The target is a GNAT family acetyltransferase.

Target sequence: MRIRSFDVADTEPVVALWRAAGLVVPWNDPYRDIERKLTVQPELFLVAVAGDDDAVVGTAMVGYEGHRGWVNYLAVDAAHRGGGLGARLMAEAERLLLERGCPKLNLQVRSTNTAVIEWYRRLGYELDGAVGLGKRLIPDGPRPGHDAAAPRPAADAAE

Starting binder sequence: MSLKEEVLEEYREFLEEAEEAAEDNEFLFNFIDSAEEGIDYLEAHELSDEELEIFRSELDENVENFQKALEEAKRR

A model of the two together, with the target as the first chain:
């Protein structure tokens, strides 16, 4: 098992892993997320591979915006969970970010997800006491895989 | 019941079932997080019937994937 940069040939295995891990949602497009990431620090888009066929068993999408580092799309194949692969992915993200002079690595977890929060705490991550705010700039959904027409603006309907 | 209300009810039902089945397994919590975000999204936006059917279809796929992940966790 080894960690390396994402290659375009990894696209379908990575999306399949994200679906199997519950990370794919209708308001995001994982193919567009990959496409965007390939234009911004693609060497920081990590995959973990195992076996003779280099099967994708993990991912971490790492970025450094010049002030903080970030990890998104941290995923581990179900059969490889509990073996420390998630921690190895985070350690590699930290190494690559430190190499670039990044002083702090951030991530977001829903406040109700105490199990994942505790997992990160065991890796040395701390709650910041801040709230996250976001604004969607580009709507990505619905995805073409359902053959839906482009969304139309809905009339105000329900009371 | 409107289509939006039907899809919301389906998301809430899955969320309740997933929260009970996942217990403290952090690897299953992505499904719970996605369902909670889906509910938030459905409540905050006006969606066409076509978009609502996509949400329903994605939920059905996530239900299936959750069950597969749950079975894999039990083998460990």
């Amino acid at each position: 098992m080894r960690i390396r940069s994402f290659d375009v040939a990894d696209t379908e295995p990575v999306v399949a892993l994200w679906r199997a891990a519950g990370l794919v949602v209708p308001w995001n497009d994982p193919y567009r997320d990959i496409e965007r990431k390939l234009t911004v620090q693609p060497e920081l888009f990590l995959v973990a591979v195992a076996g003779d066929d280099d099967a994708v068993v993990g991912t971490a999408m790492v970025g450094y915006e010049g002030h903080r580092g970030w990890v998104n799309y941290l995923a581990v194949d179900a059969a490889h969970r509990g073996g420390g692969l998630g921690a190895r992915l985070m350690a590699e993200a930290e190494r690559l970010l430190l190499e670039r002079g990044c002083p702090k690595l951030n991530l977001q977890v829903r406040s109700t997800n105490t199990a994942v929060i505790e997992w990160y705490r065991r890796l040395g991550y701390e709650l910041d006491g801040a709230v996250g705010l976001g604004k969607r700039l580009i709507p990505d959904g619905p995805r073409p895989g359902h053959d839906a027409a482009a969304p139309r603006p809905a009339a105000d309907a329900a009371e | 019941m409107s289509l939006k209300e039907e899809v919301l009810e389906e998301y809430r039902e899955f969320l309740e079932e997933a929260e009970e089945a996942a217990e403290d397994n952090e690897f299953l919590f992505n499904f719970i997080d996605s369902a909670e975000e889906g509910i938030d999204y459905l409540e905050a936006h006006e969606l066409s019937d076509e978009e609502l059917e996509i949400f329903r279809s994605e939920l059905d796929e996530n239900v299936e994937n959750f069950q597969k992940a749950l079975e894999e966790a039990k083998r460990r």

All structures and effects on binding described here were computed, and none has been tested by experiment.

## Step 1: E36D and G38Y

With E36D and G38Y, the binder's predicted hold on the target loosened greatly. In the starting design, E36 on helix 2 formed a salt bridge with target R110, while G38 only grazed target W27. The variant could not be placed reliably on the target, so it offered no new contacts to read.

Aspartate keeps the charge of glutamate with less reach, and tyrosine puts a large ring where there had been no side chain. Crowding near target W27 was a plausible cause, but the swaps were not tested separately. The starting design remained the template, the best design so far and the basis for the next step.

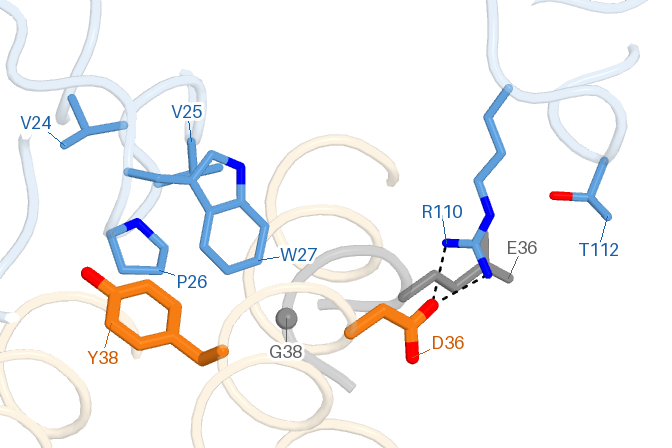
Binder swaps G38Y and E36D near target W27 and R110, with old side chains in gray, new ones in orange and target residues in blue. Each close-up shows one of several predicted models, with close polar atoms joined by dashes; the description keeps to bonds found in a majority of the models.

## Step 2: F29Q and N30L

Think of F29Q with N30L as a large downgrade to predicted binding. On helix 2 of the template, F29 rested against target N113. Its neighbor N30 hydrogen-bonded to the backbone of target A21 and lay against G22 and L23.

Again, no trustworthy arrangement of the complex emerged. The leucine side chain cannot make asparagine's hydrogen bond, and glutamine lacks phenylalanine's broad nonpolar face, so either loss could have unseated this end of the helix. Both swaps were dropped.

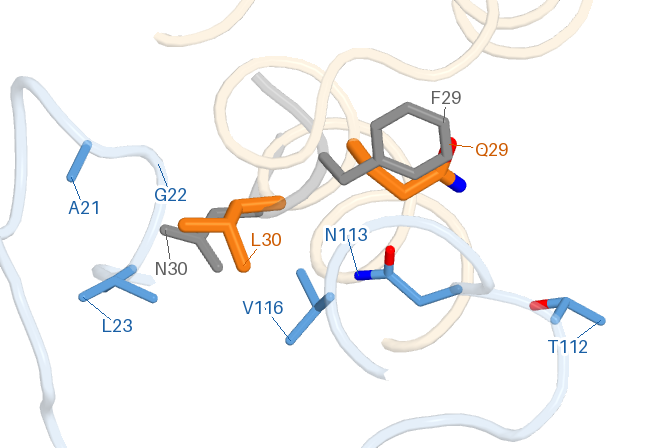
Binder swaps N30L and F29Q beside target A21, G22, L23 and N113.

## Step 3: E36N

With E36N, the binder was expected to bind about as tightly as the template. The neutral asparagine still touched target R110 but gave up the salt bridge. The binder also shifted on the target, so that its E26 gained a hydrogen bond to target W119 and its F29 reached target V116.

These gains may have offset the loss, or the bridge may have been dispensable because binder E37 and D40 also paired with that arginine in the template. Tolerance of a shorter side chain here cast more suspicion on G38Y in step 1, without proving the case. The template stayed as it was.

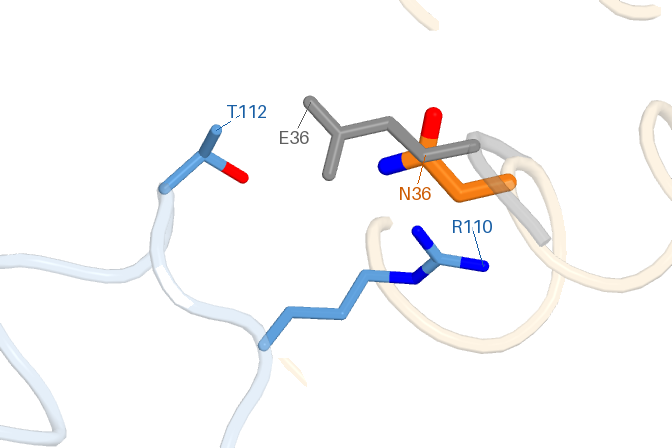
Binder swap E36N with target R110 and T112.

## Step 4: S34T and E37Q

The modeled complex suggested that S34T and E37Q left binding essentially where the template had it. Threonine kept serine's hydrogen bond to the backbone of target G22 and, with a methyl group more, also touched target V25. Binder Q37 stayed against target W27 and R110 but could no longer form a salt bridge.

Meanwhile binder D33 traded its hydrogen bond to target N113 for a salt bridge with R110. The acids around this arginine thus seemed able to cover for one another. Neither swap was carried forward.

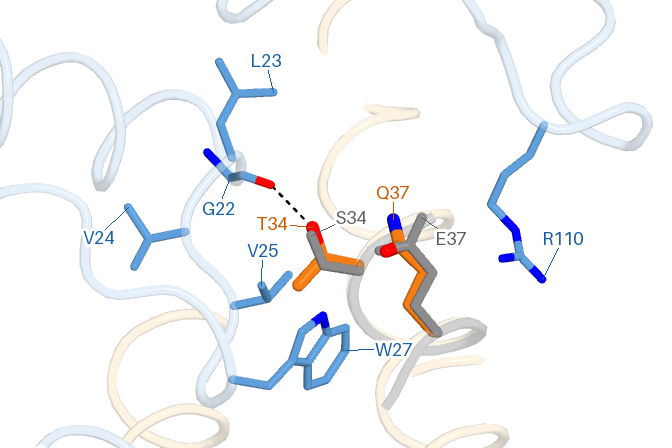
Binder swaps E37Q and S34T among target G22, V25, W27 and R110.

## Step 5: E58Q and R76Q

With E58Q and R76Q, the binder's computed hold on the target tightened. On helix 3, E58 had touched only target P26, whereas Q58 lay along V24, V25 and P26. At the binder's C terminus, R76 had leaned on target R81 and hydrogen-bonded to its backbone, while Q76 found no lasting partner in this model.

An uncharged amide probably sat more comfortably than a carboxylate on the nonpolar valines and proline. Removing a positive charge beside target R81 may also have helped, so the credit belonged to the pair. Both swaps entered the template.

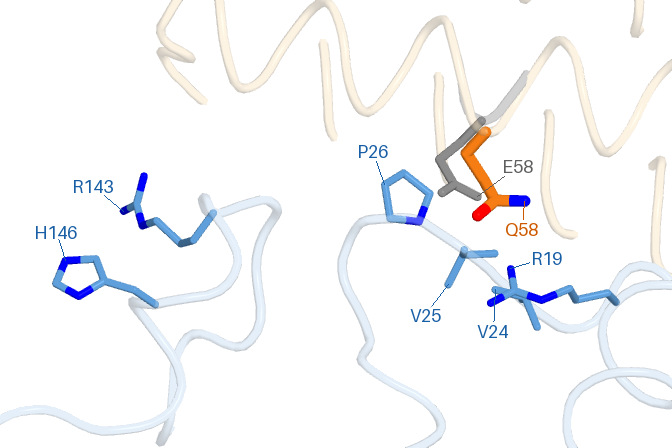
Binder swap E58Q alongside target V24, V25 and P26.

## Step 6: A73I

A73I amounted to an upgrade to predicted binding. The alanine, near the end of helix 3, had made no consistent contact with the target, but isoleucine reached target R81. Arginine has a nonpolar stretch beneath its charged tip, which can be a good surface for a branched hydrocarbon.

Binder E26 lost its contacts with target A115 and V116, yet the design still came out ahead. Because the swap was made alone, the gain could be assigned to it, most likely through the new packing. I73 joined the template.

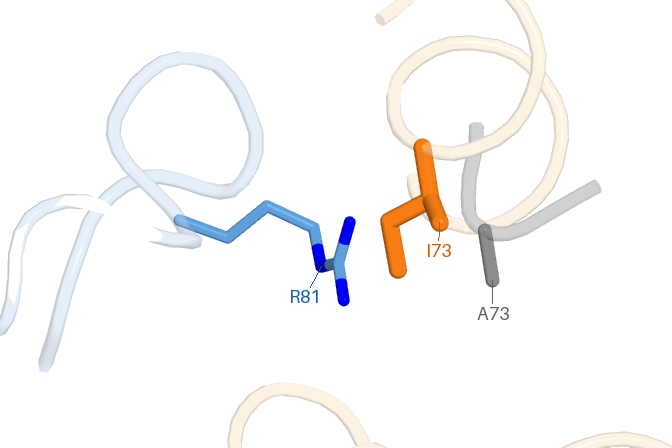
Binder swap A73I next to target R81.

## Step 7: E26L and E46D

With E26L and E46D, the expected strength of binding was about the same. In the current template, E26 lay against target W119 and hydrogen-bonded to it. Leucine lost that bond but touched both V116 and W119 of the target, apparently an even exchange of a polar interaction for nonpolar contact.

Binder position 46 sat in a loop and did not engage the target as either glutamate or aspartate. The swaps were not kept.

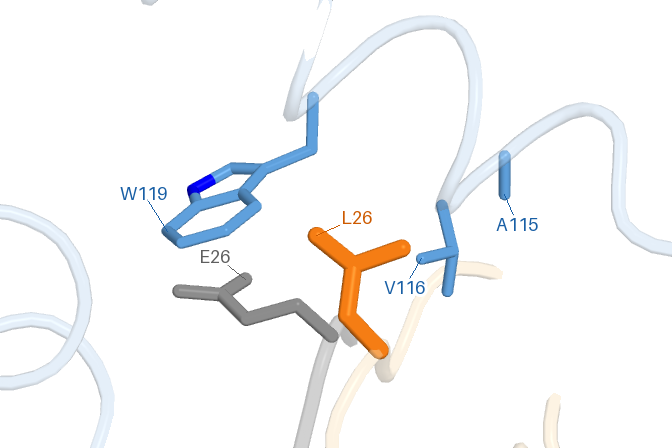
Binder swap E26L facing target A115, V116 and W119.

## Step 8: E51V and E61Q

The model suggested that E51V and E61Q loosened binding relative to the template. Both sat on helix 3. Position 51 touched target P142 before and after, but E61 had formed a salt bridge with target R19, and glutamine kept no regular contact there. Binder E37 also lost a hydrogen bond to target W27.

The broken bridge was the simplest explanation, although a cost from the valine could not be excluded. Unlike target R110, R19 had no other binder acid seen pairing with it. The template was retained.

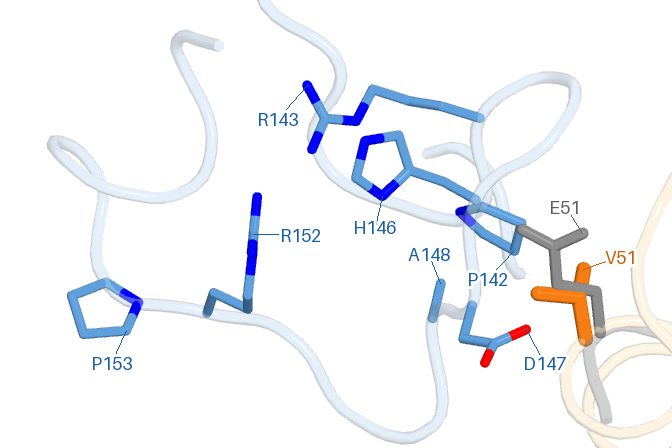
Binder swap E51V near target P142, R143 and H146.

## Step 9: Y11F and E26M

With Y11F and E26M, the modeled grip on the target weakened sharply. Y11 on helix 1 had only brushed target P26, and phenylalanine made no stable contact. M26 spread over target A115, V116 and W119 at the cost of the hydrogen bond to W119.

Elsewhere, binder E37 exchanged its hydrogen bond to target W27 for a salt bridge with R110, and binder I54 reached target P144. Binder F29 and E36 lost their packing against target V116 and R110, respectively. These mixed changes did not explain so large a fall. Since leucine had been tolerated at 26, the missing tyrosine hydroxyl or something particular to methionine might have been responsible. Both swaps were discarded.

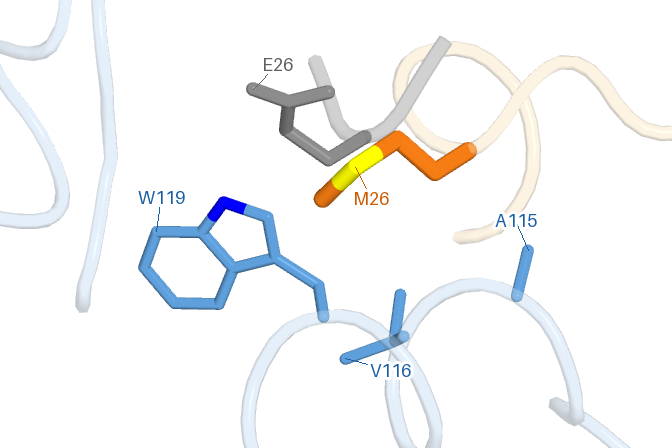
Binder swap E26M with target A115, V116 and W119.

## Step 10: G38W and Q58I

G38W with Q58I counted as a severe downgrade to computed binding. In the template, G38 sat at the edge of target W27 and Q58 covered target V24, V25 and P26. The variant had no dependable bound position.

As in step 1, a large aromatic ring at 38 coincided with the loss of a well-defined complex, suggesting that there was little room there. The branched isoleucine at 58 could also have fitted poorly. The template did not change.

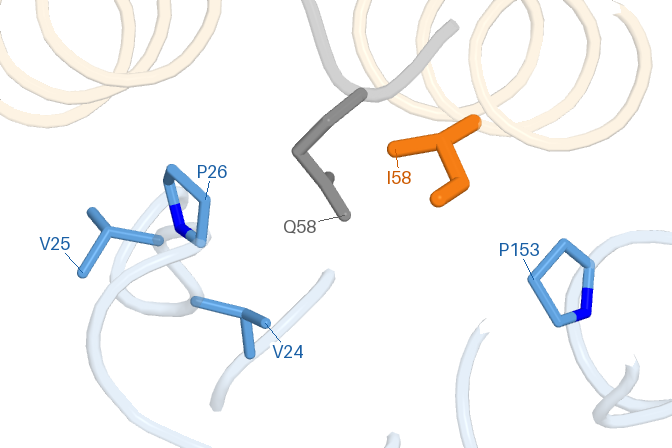
Binder swap Q58I by target V24, V25 and P26.

## Step 11: D33W and Q76V

With D33W and Q76V, the binder was expected to bind less tightly. D33 had lain against target R110 and hydrogen-bonded to N113, whereas the much larger tryptophan only skimmed R110.

Binder Q76, unengaged when first introduced, had found partners in the current template. It hydrogen-bonded to target R81 and to the backbone of A78 and A79. Valine kept none of this. Each swap removed polar contacts, so either could have contributed, and neither was adopted.

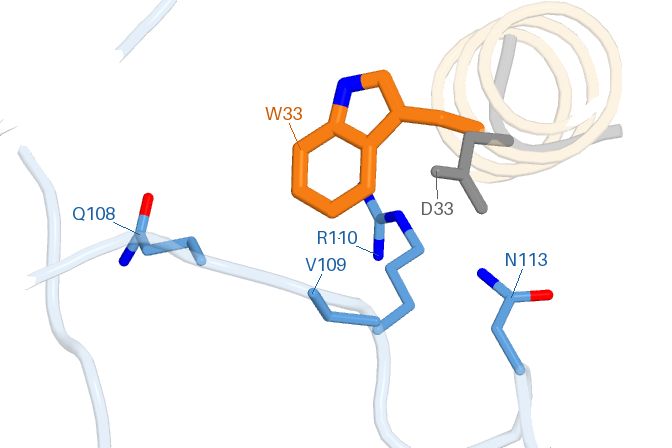
Binder swap D33W close to target R110 and N113.

## Step 12: E23M and F31I

The modeled complex pointed to much looser binding with E23M and F31I than with the template. The ring of binder F31 had covered target A20, A21 and G22, which isoleucine hardly reached. In the binder's loop, E23 had made only glancing contact with target A115, and methinine made none that lasted.

Binder E26, D33 and E37 gained some packing, but F29 left target V116, Q58 left target V24, and E37 lost its hydrogen bond to target W27. Alanine and glycine present a shallow surface that probably suits a broad ring, making F31I the likelier cause, though it was not isolated. The template stood.

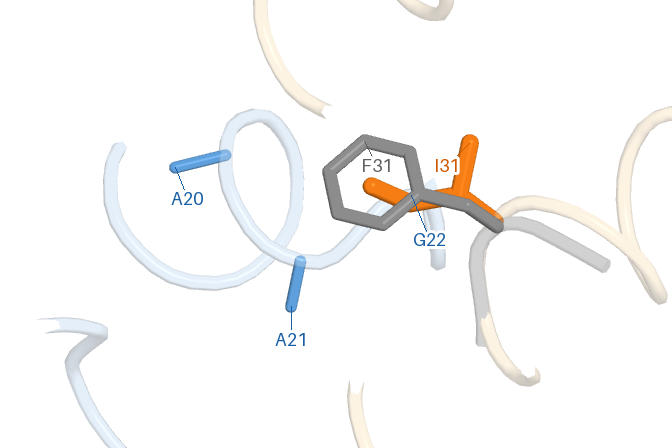
Binder swap F31I over target A20, A21 and G22.

## Step 13: F27L and D40E

With F27L and D40E, the predicted hold on the target grew tighter. F27 had touched target V76 and R81, and the smaller leucine kept only R81. Binder position 40 formed a salt bridge with target R110 before and after, while binder E36 lost some packing against that arginine.

The contacts alone did not account for the gain. The longer glutamate may have met the arginine at a better angle, or leucine may have fitted more easily beside target R81. Both swaps were carried into the template.

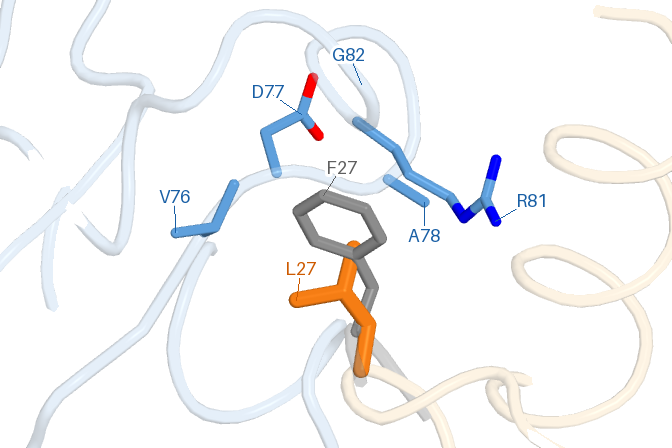
Binder swap F27L near target V76, A78 and R81.

## Step 14: E26L

On its own, E26L proved a neutral swap for predicted binding. In this template, E26 rested against target V116 and W119, and leucine extended that patch to A115. Binder L27 also reached target A78, and Q76 gained a hydrogen bond to target R81.

The added contacts brought no clear benefit. In agreement with step 7, position 26 seemed to accept glutamate and leucine about equally. The template kept E26.

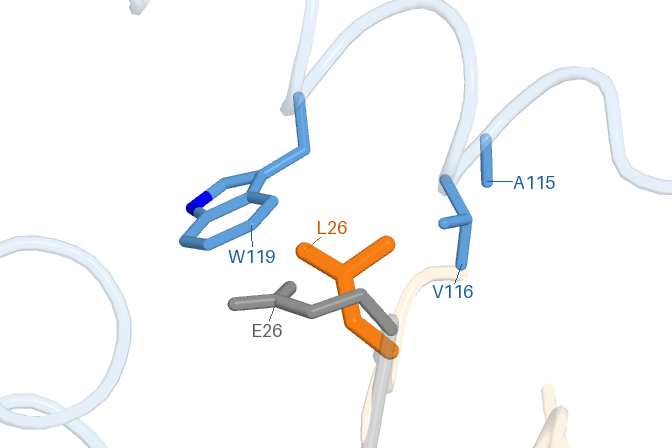
Binder swap E26L against target A115, V116 and W119.

## Step 15: F29E and S34R

With F29E and S34R, weaker binding was expected. F29 had spanned target N113, A115 and V116, but glutamate held on to N113 alone. R34 lay across target G22, L23 and V25 without serine's hydrogen bond to the G22 backbone. Binder N25 also lost its hydrogen bond to target R81, and E26 came away from target W119.

Both swaps brought charge to largely nonpolar surfaces, which may have compounded the loss of the ring and the hydroxyl. Neither was retained.

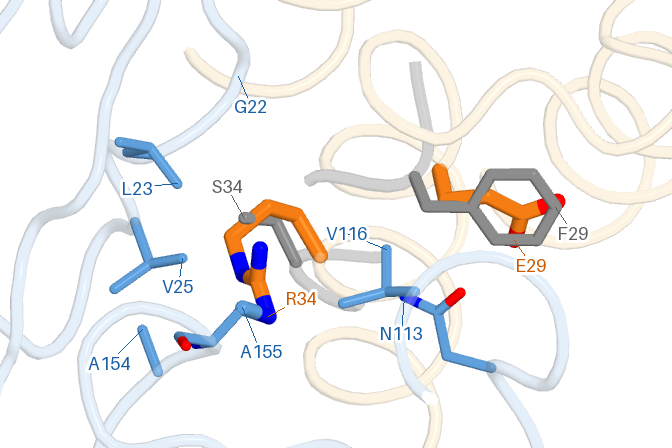
Binder swaps S34R and F29E with target G22, L23, V25, N113 and V116.

## Step 16: N25D and L27F

The model indicated that N25D and L27F bound more loosely than the template. In the loop before helix 2, D25 replaced asparagine's hydrogen bond to target R81 with packing and a salt bridge. The restored F27 touched target A21, V76 and A78 as well as R81.

These richer contacts did not explain the decline. The result was consistent with step 13 in favoring leucine at 27, but each comparison included a second swap. The template was left unchanged.

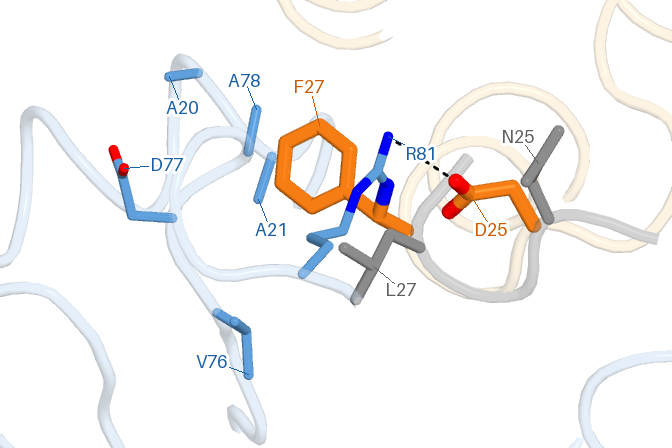
Binder swaps L27F and N25D around target A21, V76, A78 and R81.

## The final design and what the target favors

The best design was the template from step 13, carrying F27L, D40E, E58Q, A73I and R76Q. It was predicted to bind far better than the start, with a confidently modeled interface.

Final binder sequence: MSLKEEVLEEYREFLEEAEEAAEDNELLFNFIDSAEEGIEYLEAHELSDEELEIFRSQLDENVENFQKALEEIKRQ

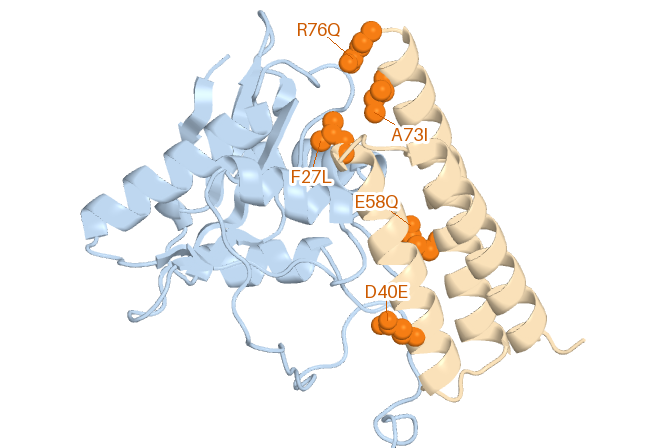
The whole final complex, with the target in pale blue, the binder in pale orange and side chains that differ from the start as orange spheres.

On helix 2, the predictions favored acids around target R110, supplied by binder D33, E36, E37 and E40, although an amide was tolerated at 36 or 37. Along target A21 to L23, they favored the ring of F31 and small polar side chains that bond to backbone: N30, and serine or threonine at 34. Binder F29 covered the target's N113 to V116 patch, with either glutamate or leucine nearby at 26. Binder Y41 and F55 lay against target W27 but were never varied.

Along helix 3 and the tail, the preferred designs had neutral Q58 on target V24 to P26, acidic E61 opposite target R19, and Q76 by the backbone of target A78. Around target R81 they had nonpolar L27 and I73 and neutral N25. Only A73I was shown to give a predicted gain by itself, and the other improvements rested on paired swaps.

With the same caution about pairs, the predictions argued against bulky rings at binder positions 33 and 38, charges at 29 and 34, and the replacement of N30, F31 or E61. They also disfavored Y11F with E26M and N25D with L27F. Extra contacts alone were no reliable sign of tighter predicted binding.